# Substitutions in a nanobody modelled against a putative DNA-binding protein

The target was a putative DNA-binding protein.

Target sequence: MIKLTTELQPGKIFYHVCGVNRTETKAGEITRYIVASGTHDVELGMLGVYSRKSPFFNVICEYENYHGEIDSYSSERSAHDMGVFKPGEKRSVHNLNRGFWTREEAEQFIKELQENKFSDPDDQAFADGLTPAEDFRRQQEFMDSYLDSCDYDYYDFDDGEK

Starting nanobody (the binder), numbered sequentially along the chain: QVQLVETGGGLVQAGGSLRLSCATSGFTISNRWMGWYRQAPGKERELVASIYSEDLISYADSVKGRFTISRDNAKNTISLEMNSLKPDDTAVYYCNIISIFDGDDKNWGQGTQVTVSS

Modelled complex:
Amino acid sequence: MIKLTTELQPGKIFYHVCGVNRTETKAGEITRYIVASGTHDVELGMLGVYSRKSPFFNVICEYENYHGEIDSYSSERSAHDMGVFKPGEKRSVHNLNRGFWTREEAEQFIKELQENKFSDPDDQAFADGLTPAEDFRRQQEFMDSYLDSCDYDYYDFDDGEK
Amino acid sequence: QVQLVETGGGLVQAGGSLRLSCATSGFTISNRWMGWYRQAPGKERELVASIYSEDLISYADSVKGRFTISRDNAKNTISLEMNSLKPDDTAVYYCNIISIFDGDDKNWGQGTQVTVSS
């Protein structure tokens, strides 16, 4: 279910689970996005010092505003942050974020996060490399370092999550 | 109440052009993702073009370079300029909101028939 980059078709809905707080993630924390583009490469890093290309794509997030009206925003999102990886790519060490084509798959992944037992062996291997204290500490250290490294995967200010 | 009215279809020779128009009411199109769909007999409705902003436009591979979607927020209209038409483009064309909440099965208009003769 991590095939978004090969099957990204505008208009398709996907279900995103943020795995940052694995033991507290709940089924109600599924974010729905609409695919709005295929992938494109974005150069990340400081010019003249560090640069790499990372795949990004556009999504639309809809929400009901305080008047009960449907509103939306667009966001350019890192494919890797949405849990989309090419064959042979190493997962991001800072998260267990995943996108799924069905709500049922996203709910199953929430169970896996809560139980710390994953059907995907790559997810299991990443999770096995962390203790609760190390996970929290690495996330904090990565956040601080990430802001200094200019890695775009984390700096998406258009995410504007409520 | 959301309403969508498609116009501009007709019979055209292969290689010809048509311009479809979609009049919308009951919502503001400027902050909604809008699309043109088509449905040939016996086939599923398919998205052929979409527009969220001038910087966020998409096309199905089968129509890239031939079709152009545009939006006029002041008139609450969405348009589809169709050039180099092929018999395979023959279908009923619909516009709609692309939405989790209020798309798909809720707001479809009657559509406009496009028939491309060889």

All structures and outcomes are computed predictions, and none has been tested experimentally.

## The CDR2 and CDR3 contacts

The first design introduced Y52W/I98V into the starting nanobody, the initial template, and its predicted affinity was far lower. In the template, Y52 of CDR2 lay against target I60, Y73 and S74 and hydrogen-bonded to target S72, while I98 of CDR3 touched target G11. The variant could not be placed reliably on the target, so neither substitution could be singled out.

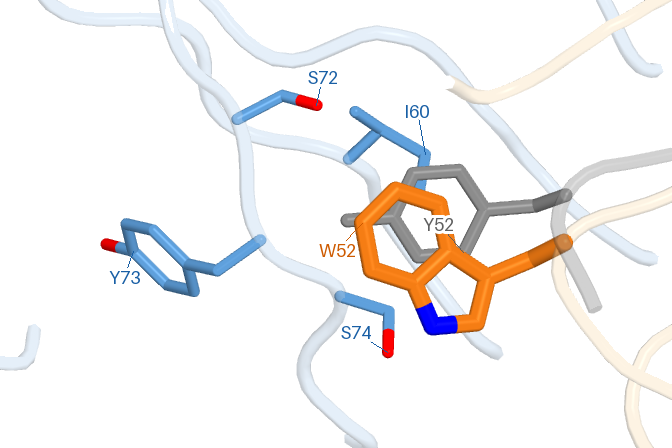
Y52W beside target I60, S72, Y73 and S74, with the old side chain in gray, the new one in orange and target residues in blue. Each close-up shows one of several predicted models, with close polar atoms joined by dashes; a bond that most other predictions lack is treated as absent in the text.

Against the target, the I100P design was predicted to perform far worse than the template. Binder I100, in CDR3, had rested on target I13, R32 and I34, with a backbone hydrogen bond to target E62. Proline has no amide hydrogen and restricts the backbone, which may have disturbed this arrangement, although no dependable pose was obtained.

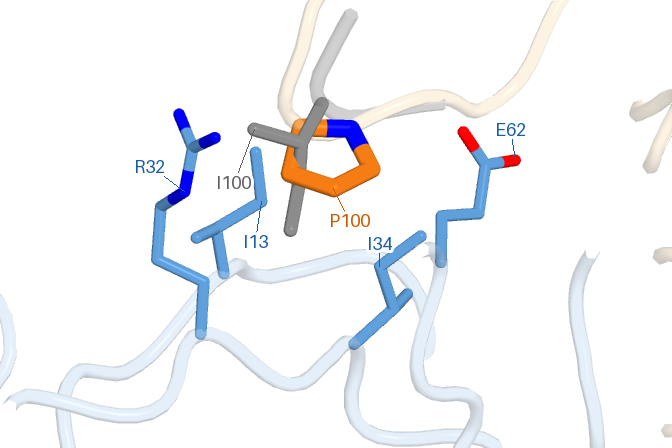
I100P with target I13, R32, I34 and E62.

With L56F/F101Y, modelled binding improved greatly, and this design became the template. In CDR2, F56 kept the leucine's contacts with target A36 and N58 and also reached S74. In CDR3, Y101 retained the packing against target E62, Y63 and I70 and added a hydrogen bond to the backbone of E64, as its new hydroxyl would allow. Binder I100 gained a backbone hydrogen bond to target R32 and packing against E62, while binder Y52 lost contact with target S74 and its bond to the S72 backbone. The gain could not be assigned to either substitution alone.

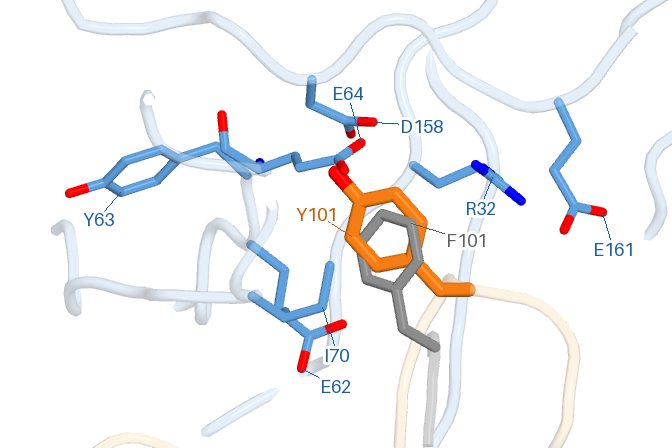
F101Y with target R32, E62, Y63, E64, I70, D158 and E161.

## Position 33 and the CDR loops

The W33F design had a higher predicted affinity than the template and replaced it. The tryptophan, in CDR1, had covered target P10, G11, A36 and I60; phenylalanine gave up P10 and picked up I34. A smaller hydrophobic side chain may have fitted this largely nonpolar patch more easily.

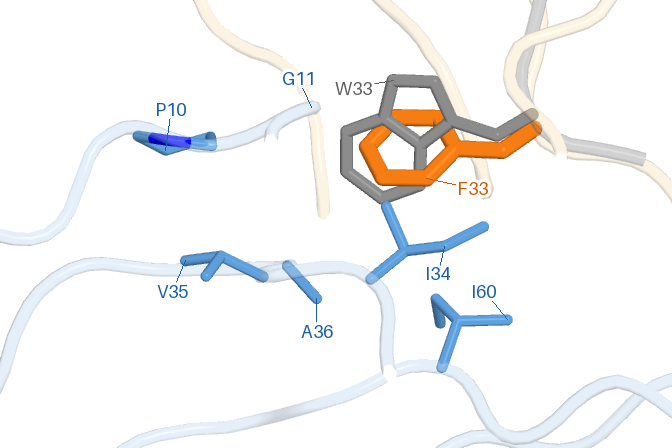
W33F with target P10, G11, I34, V35, A36 and I60.

Y52F/I100P performed far worse than the template in the prediction. F52 stayed on target I60 and touched S72 but could not hydrogen-bond to it. P100 remained against target I13, R32 and I34, yet lost the packing and backbone hydrogen bond to E62. Binder F33 also left target G11, and Y101 lost its bond to target E64. The E62 loss suited proline's missing amide hydrogen, though this design did not separate the substitutions.

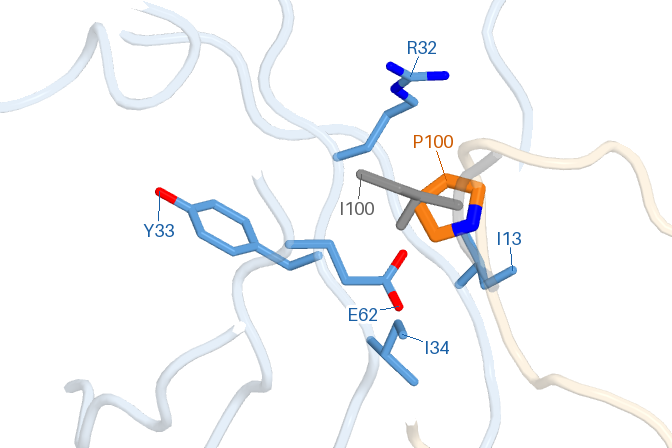
I100P with target I13, R32, Y33, I34 and E62.

For R32T/Y52T, computed binding fell sharply. Binder R32, in CDR1, had formed a salt bridge with target E62 and lain against I70, while binder Y52 had contacted target I60 and S72. Threonine offers neither the charge of arginine nor the broad face of tyrosine, but the variant's pose was too uncertain to show what mattered.

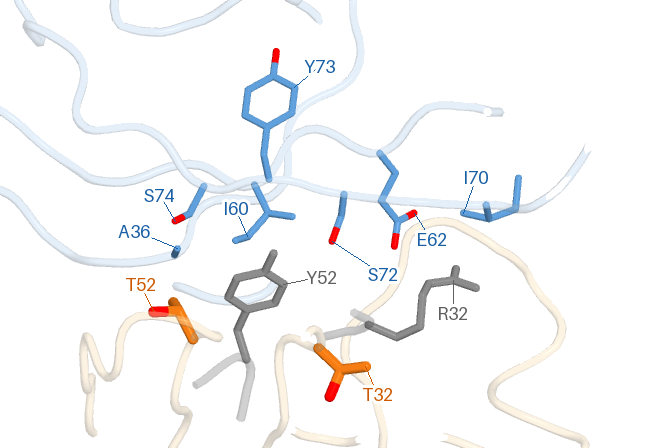
R32T/Y52T with target A36, I60, E62, I70, S72, Y73 and S74.

The predicted affinity of N31Q/R32M, both in CDR1, was far below the template's. Q31 kept the backbone hydrogen bond to target S72 but lost the asparagine's bond to D71. The uncharged M32 only grazed target E62 and I70, and binder Y101 lost its bond to target E64. Either of the polar interactions removed from CDR1 could have contributed.

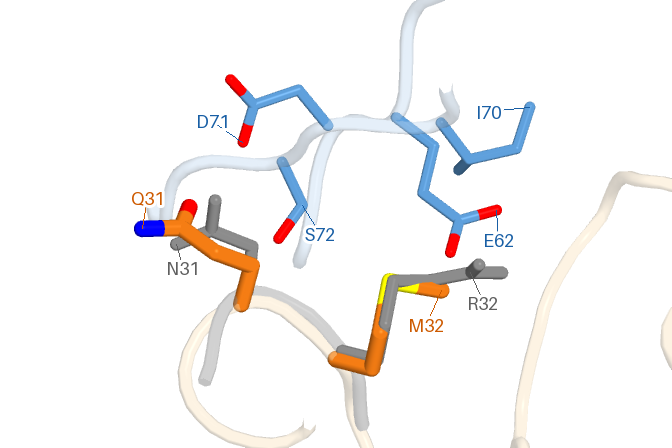
N31Q/R32M with target E62, I70, D71 and S72.

I100P alone, on the current template, was predicted to perform worse. Proline still touched target I13, R32 and I34, but the backbone hydrogen bonds to target R32 and E62 disappeared, along with the E62 packing. Binder I98 lost contact with target I34, while Y52 gained packing against target S72. Together with the earlier proline designs, this suggested that nonpolar contact at position 100 was insufficient without a backbone able to pair with the target.

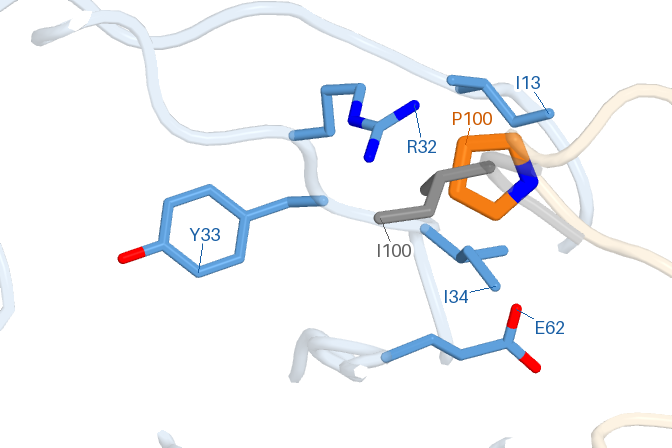
I100P with target I13, R32, Y33, I34 and E62.

## The surface around target I60, E62 and S72

Y52P greatly weakened modelled binding. Proline retained contact with target I60 but not the hydrogen bond to S72, and the bonds from binder I100 to target R32 and from Y101 to target E64 were also lost. These changes in CDR3 suggested that removing the aromatic ring, or constraining the CDR2 backbone, altered how the whole nanobody sat.

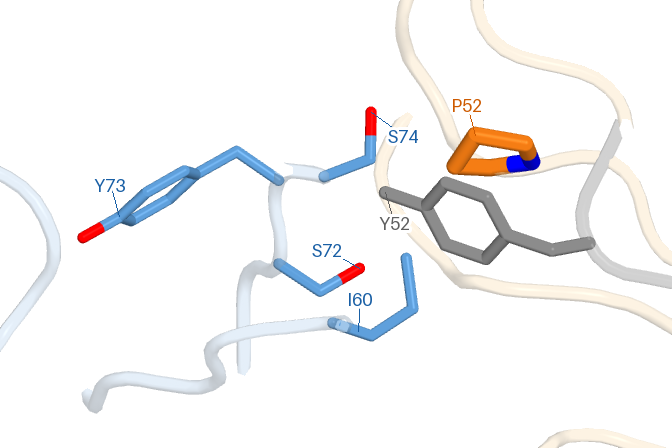
Y52P with target I60, S72, Y73 and S74.

The R32K design had a far lower predicted affinity than the template. Although still positive, lysine formed no salt bridge with target E62, and a hydrogen bond to the backbone of target I70 replaced the packing there. Binder I98 lost target I34, I100 its bond to target R32, and Y101 its bond to target E64. Charge alone thus appeared insufficient; the reach and flat guanidinium group of arginine probably mattered.

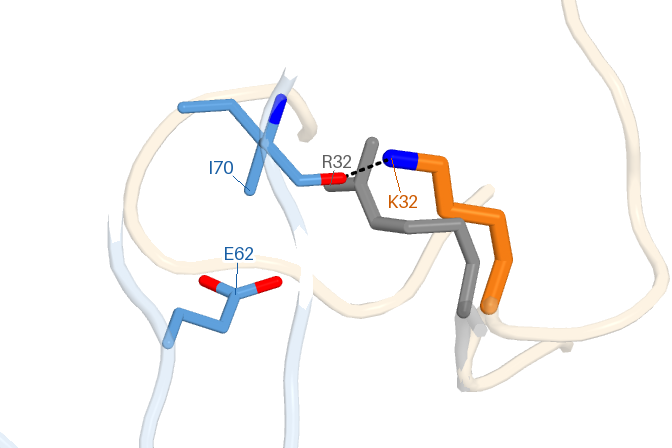
R32K with target E62 and I70.

Y52F/S58P, both in CDR2, was expected to perform far worse than the template. F52 lay against target I60, Y73 and S74 without the S72 hydrogen bond, P58 touched target P10 as serine had, and binder F33 lost target G11. These modest changes did not readily explain so large a loss.

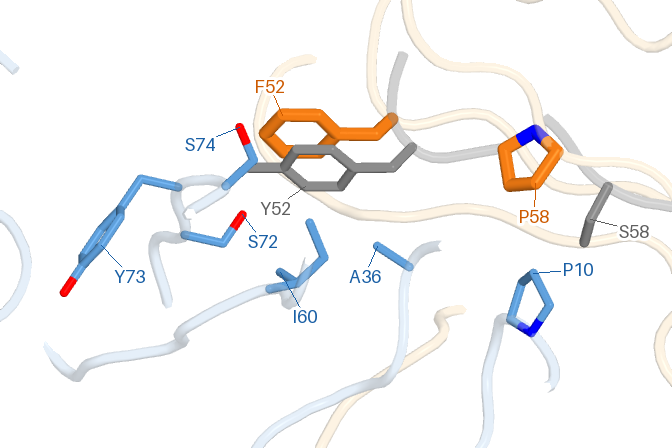
Y52F/S58P with target P10, A36, I60, S72, Y73 and S74.

With Y52F alone, predicted binding stayed about where it was, and the template was kept. The ring contacted target I60, S72, Y73 and S74, while the S72 hydrogen bond and the bond from binder Y101 to target E64 were lost. Those bonds therefore seemed dispensable, perhaps offset by broader packing. This also implicated the prolines at 58 and 100, alone or in combination with F52, in the earlier paired losses.

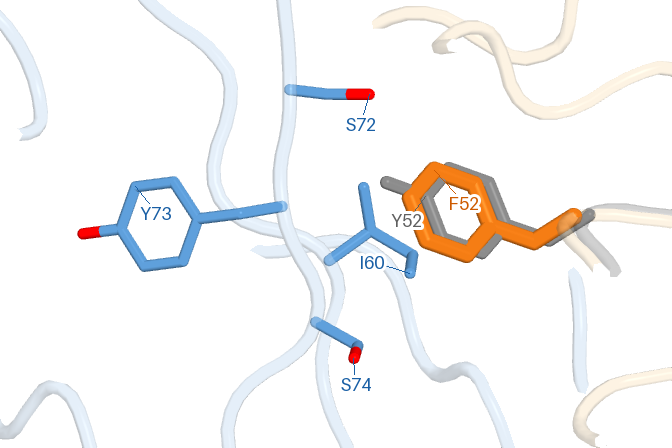
Y52F with target I60, S72, Y73 and S74.

## CDR3 and the patch around target A36

Y101G had a lower computed affinity than the template. Glycine made no persistent contact, whereas tyrosine had lain across target E62, Y63 and I70 and bonded to the E64 backbone. Lost ring packing, perhaps with added loop flexibility, was the likely cause.

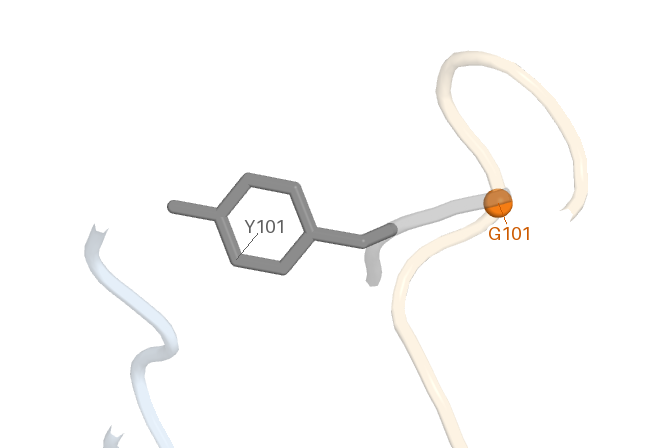
Y101G, with the old binder laid onto the new pose and no target residue close enough to be drawn.

F33M/F56L was predicted to outperform the template and took its place. M33 only brushed target G11, I34, V35, A36 and I60, where phenylalanine had packed against all but V35. The restored L56 kept target A36 and N58 but gave up S37 and S74, while binder Y52 gained contact with target Y73 and S74. The lighter contacts did not themselves explain the gain. Less bulk may have let Y52 settle, but the substitutions were not tested separately.

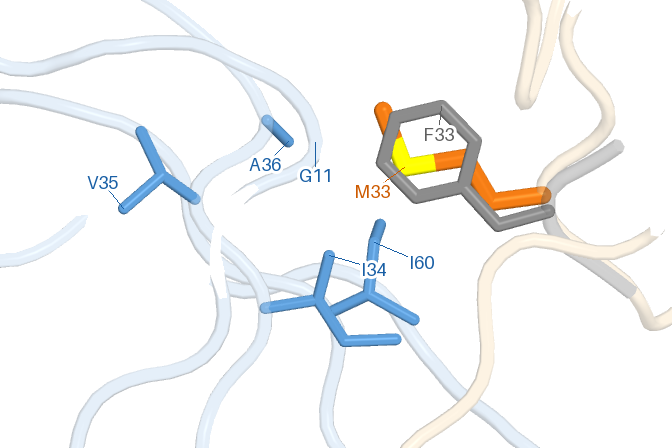
F33M with target G11, I34, V35, A36 and I60.

For I98Y/I100V, modelled binding dropped far below the template's. Y98 touched target G11 as isoleucine had, and V100 kept the packing against target I13, R32, I34 and E62 and the backbone hydrogen bonds. Binder M33 gained firmer contact with target I60. The contacts left the loss unexplained.

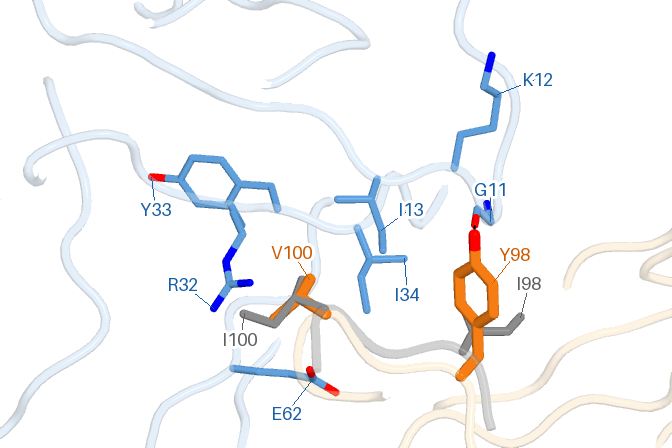
I98Y/I100V with target G11, K12, I13, R32, Y33, I34 and E62.

## The interface as a whole

The best design overall came from F33M/F56L and differed from the start by W33M/F101Y. It was predicted to bind far better than the starting nanobody, with a confidently modelled interface.

Final sequence: QVQLVETGGGLVQAGGSLRLSCATSGFTISNRMMGWYRQAPGKERELVASIYSEDLISYADSVKGRFTISRDNAKNTISLEMNSLKPDDTAVYYCNIISIYDGDDKNWGQGTQVTVSS

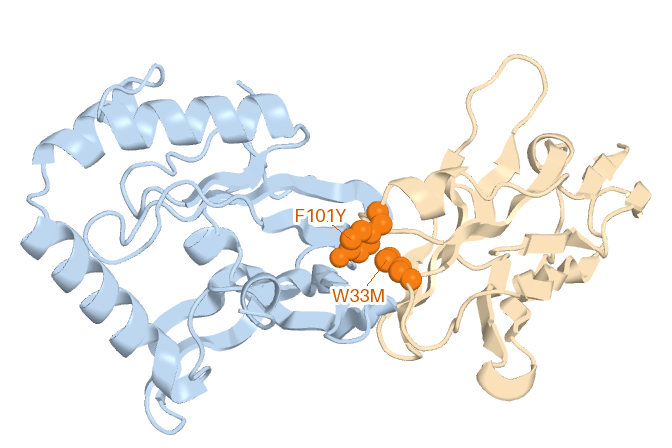
The final complex, with the target in pale blue, the binder in pale orange and side chains that differ from the start as orange spheres.

The predictions favored a binder that surrounded target E62, with a salt bridge from arginine at 32, a hydrogen bond from S99 and a backbone hydrogen bond from position 100. Isoleucine at 100 also covered target I13, R32 and I34, and tyrosine at 101 lay across target E62, Y63 and I70. Position 52 suited tyrosine or phenylalanine against target I60 and S72 to S74, with the hydroxyl optional. Near target A36, they favored hydrophobic side chains of moderate size, with methionine at 33 and leucine at 56 the best pairing tried.

The predictions argued against proline at binder positions 52 and 100, and probably 58, as well as lysine at 32 and glycine at 101. They also favored keeping binder N31 against target D71 and I98 against target G11, although those positions were changed only alongside others.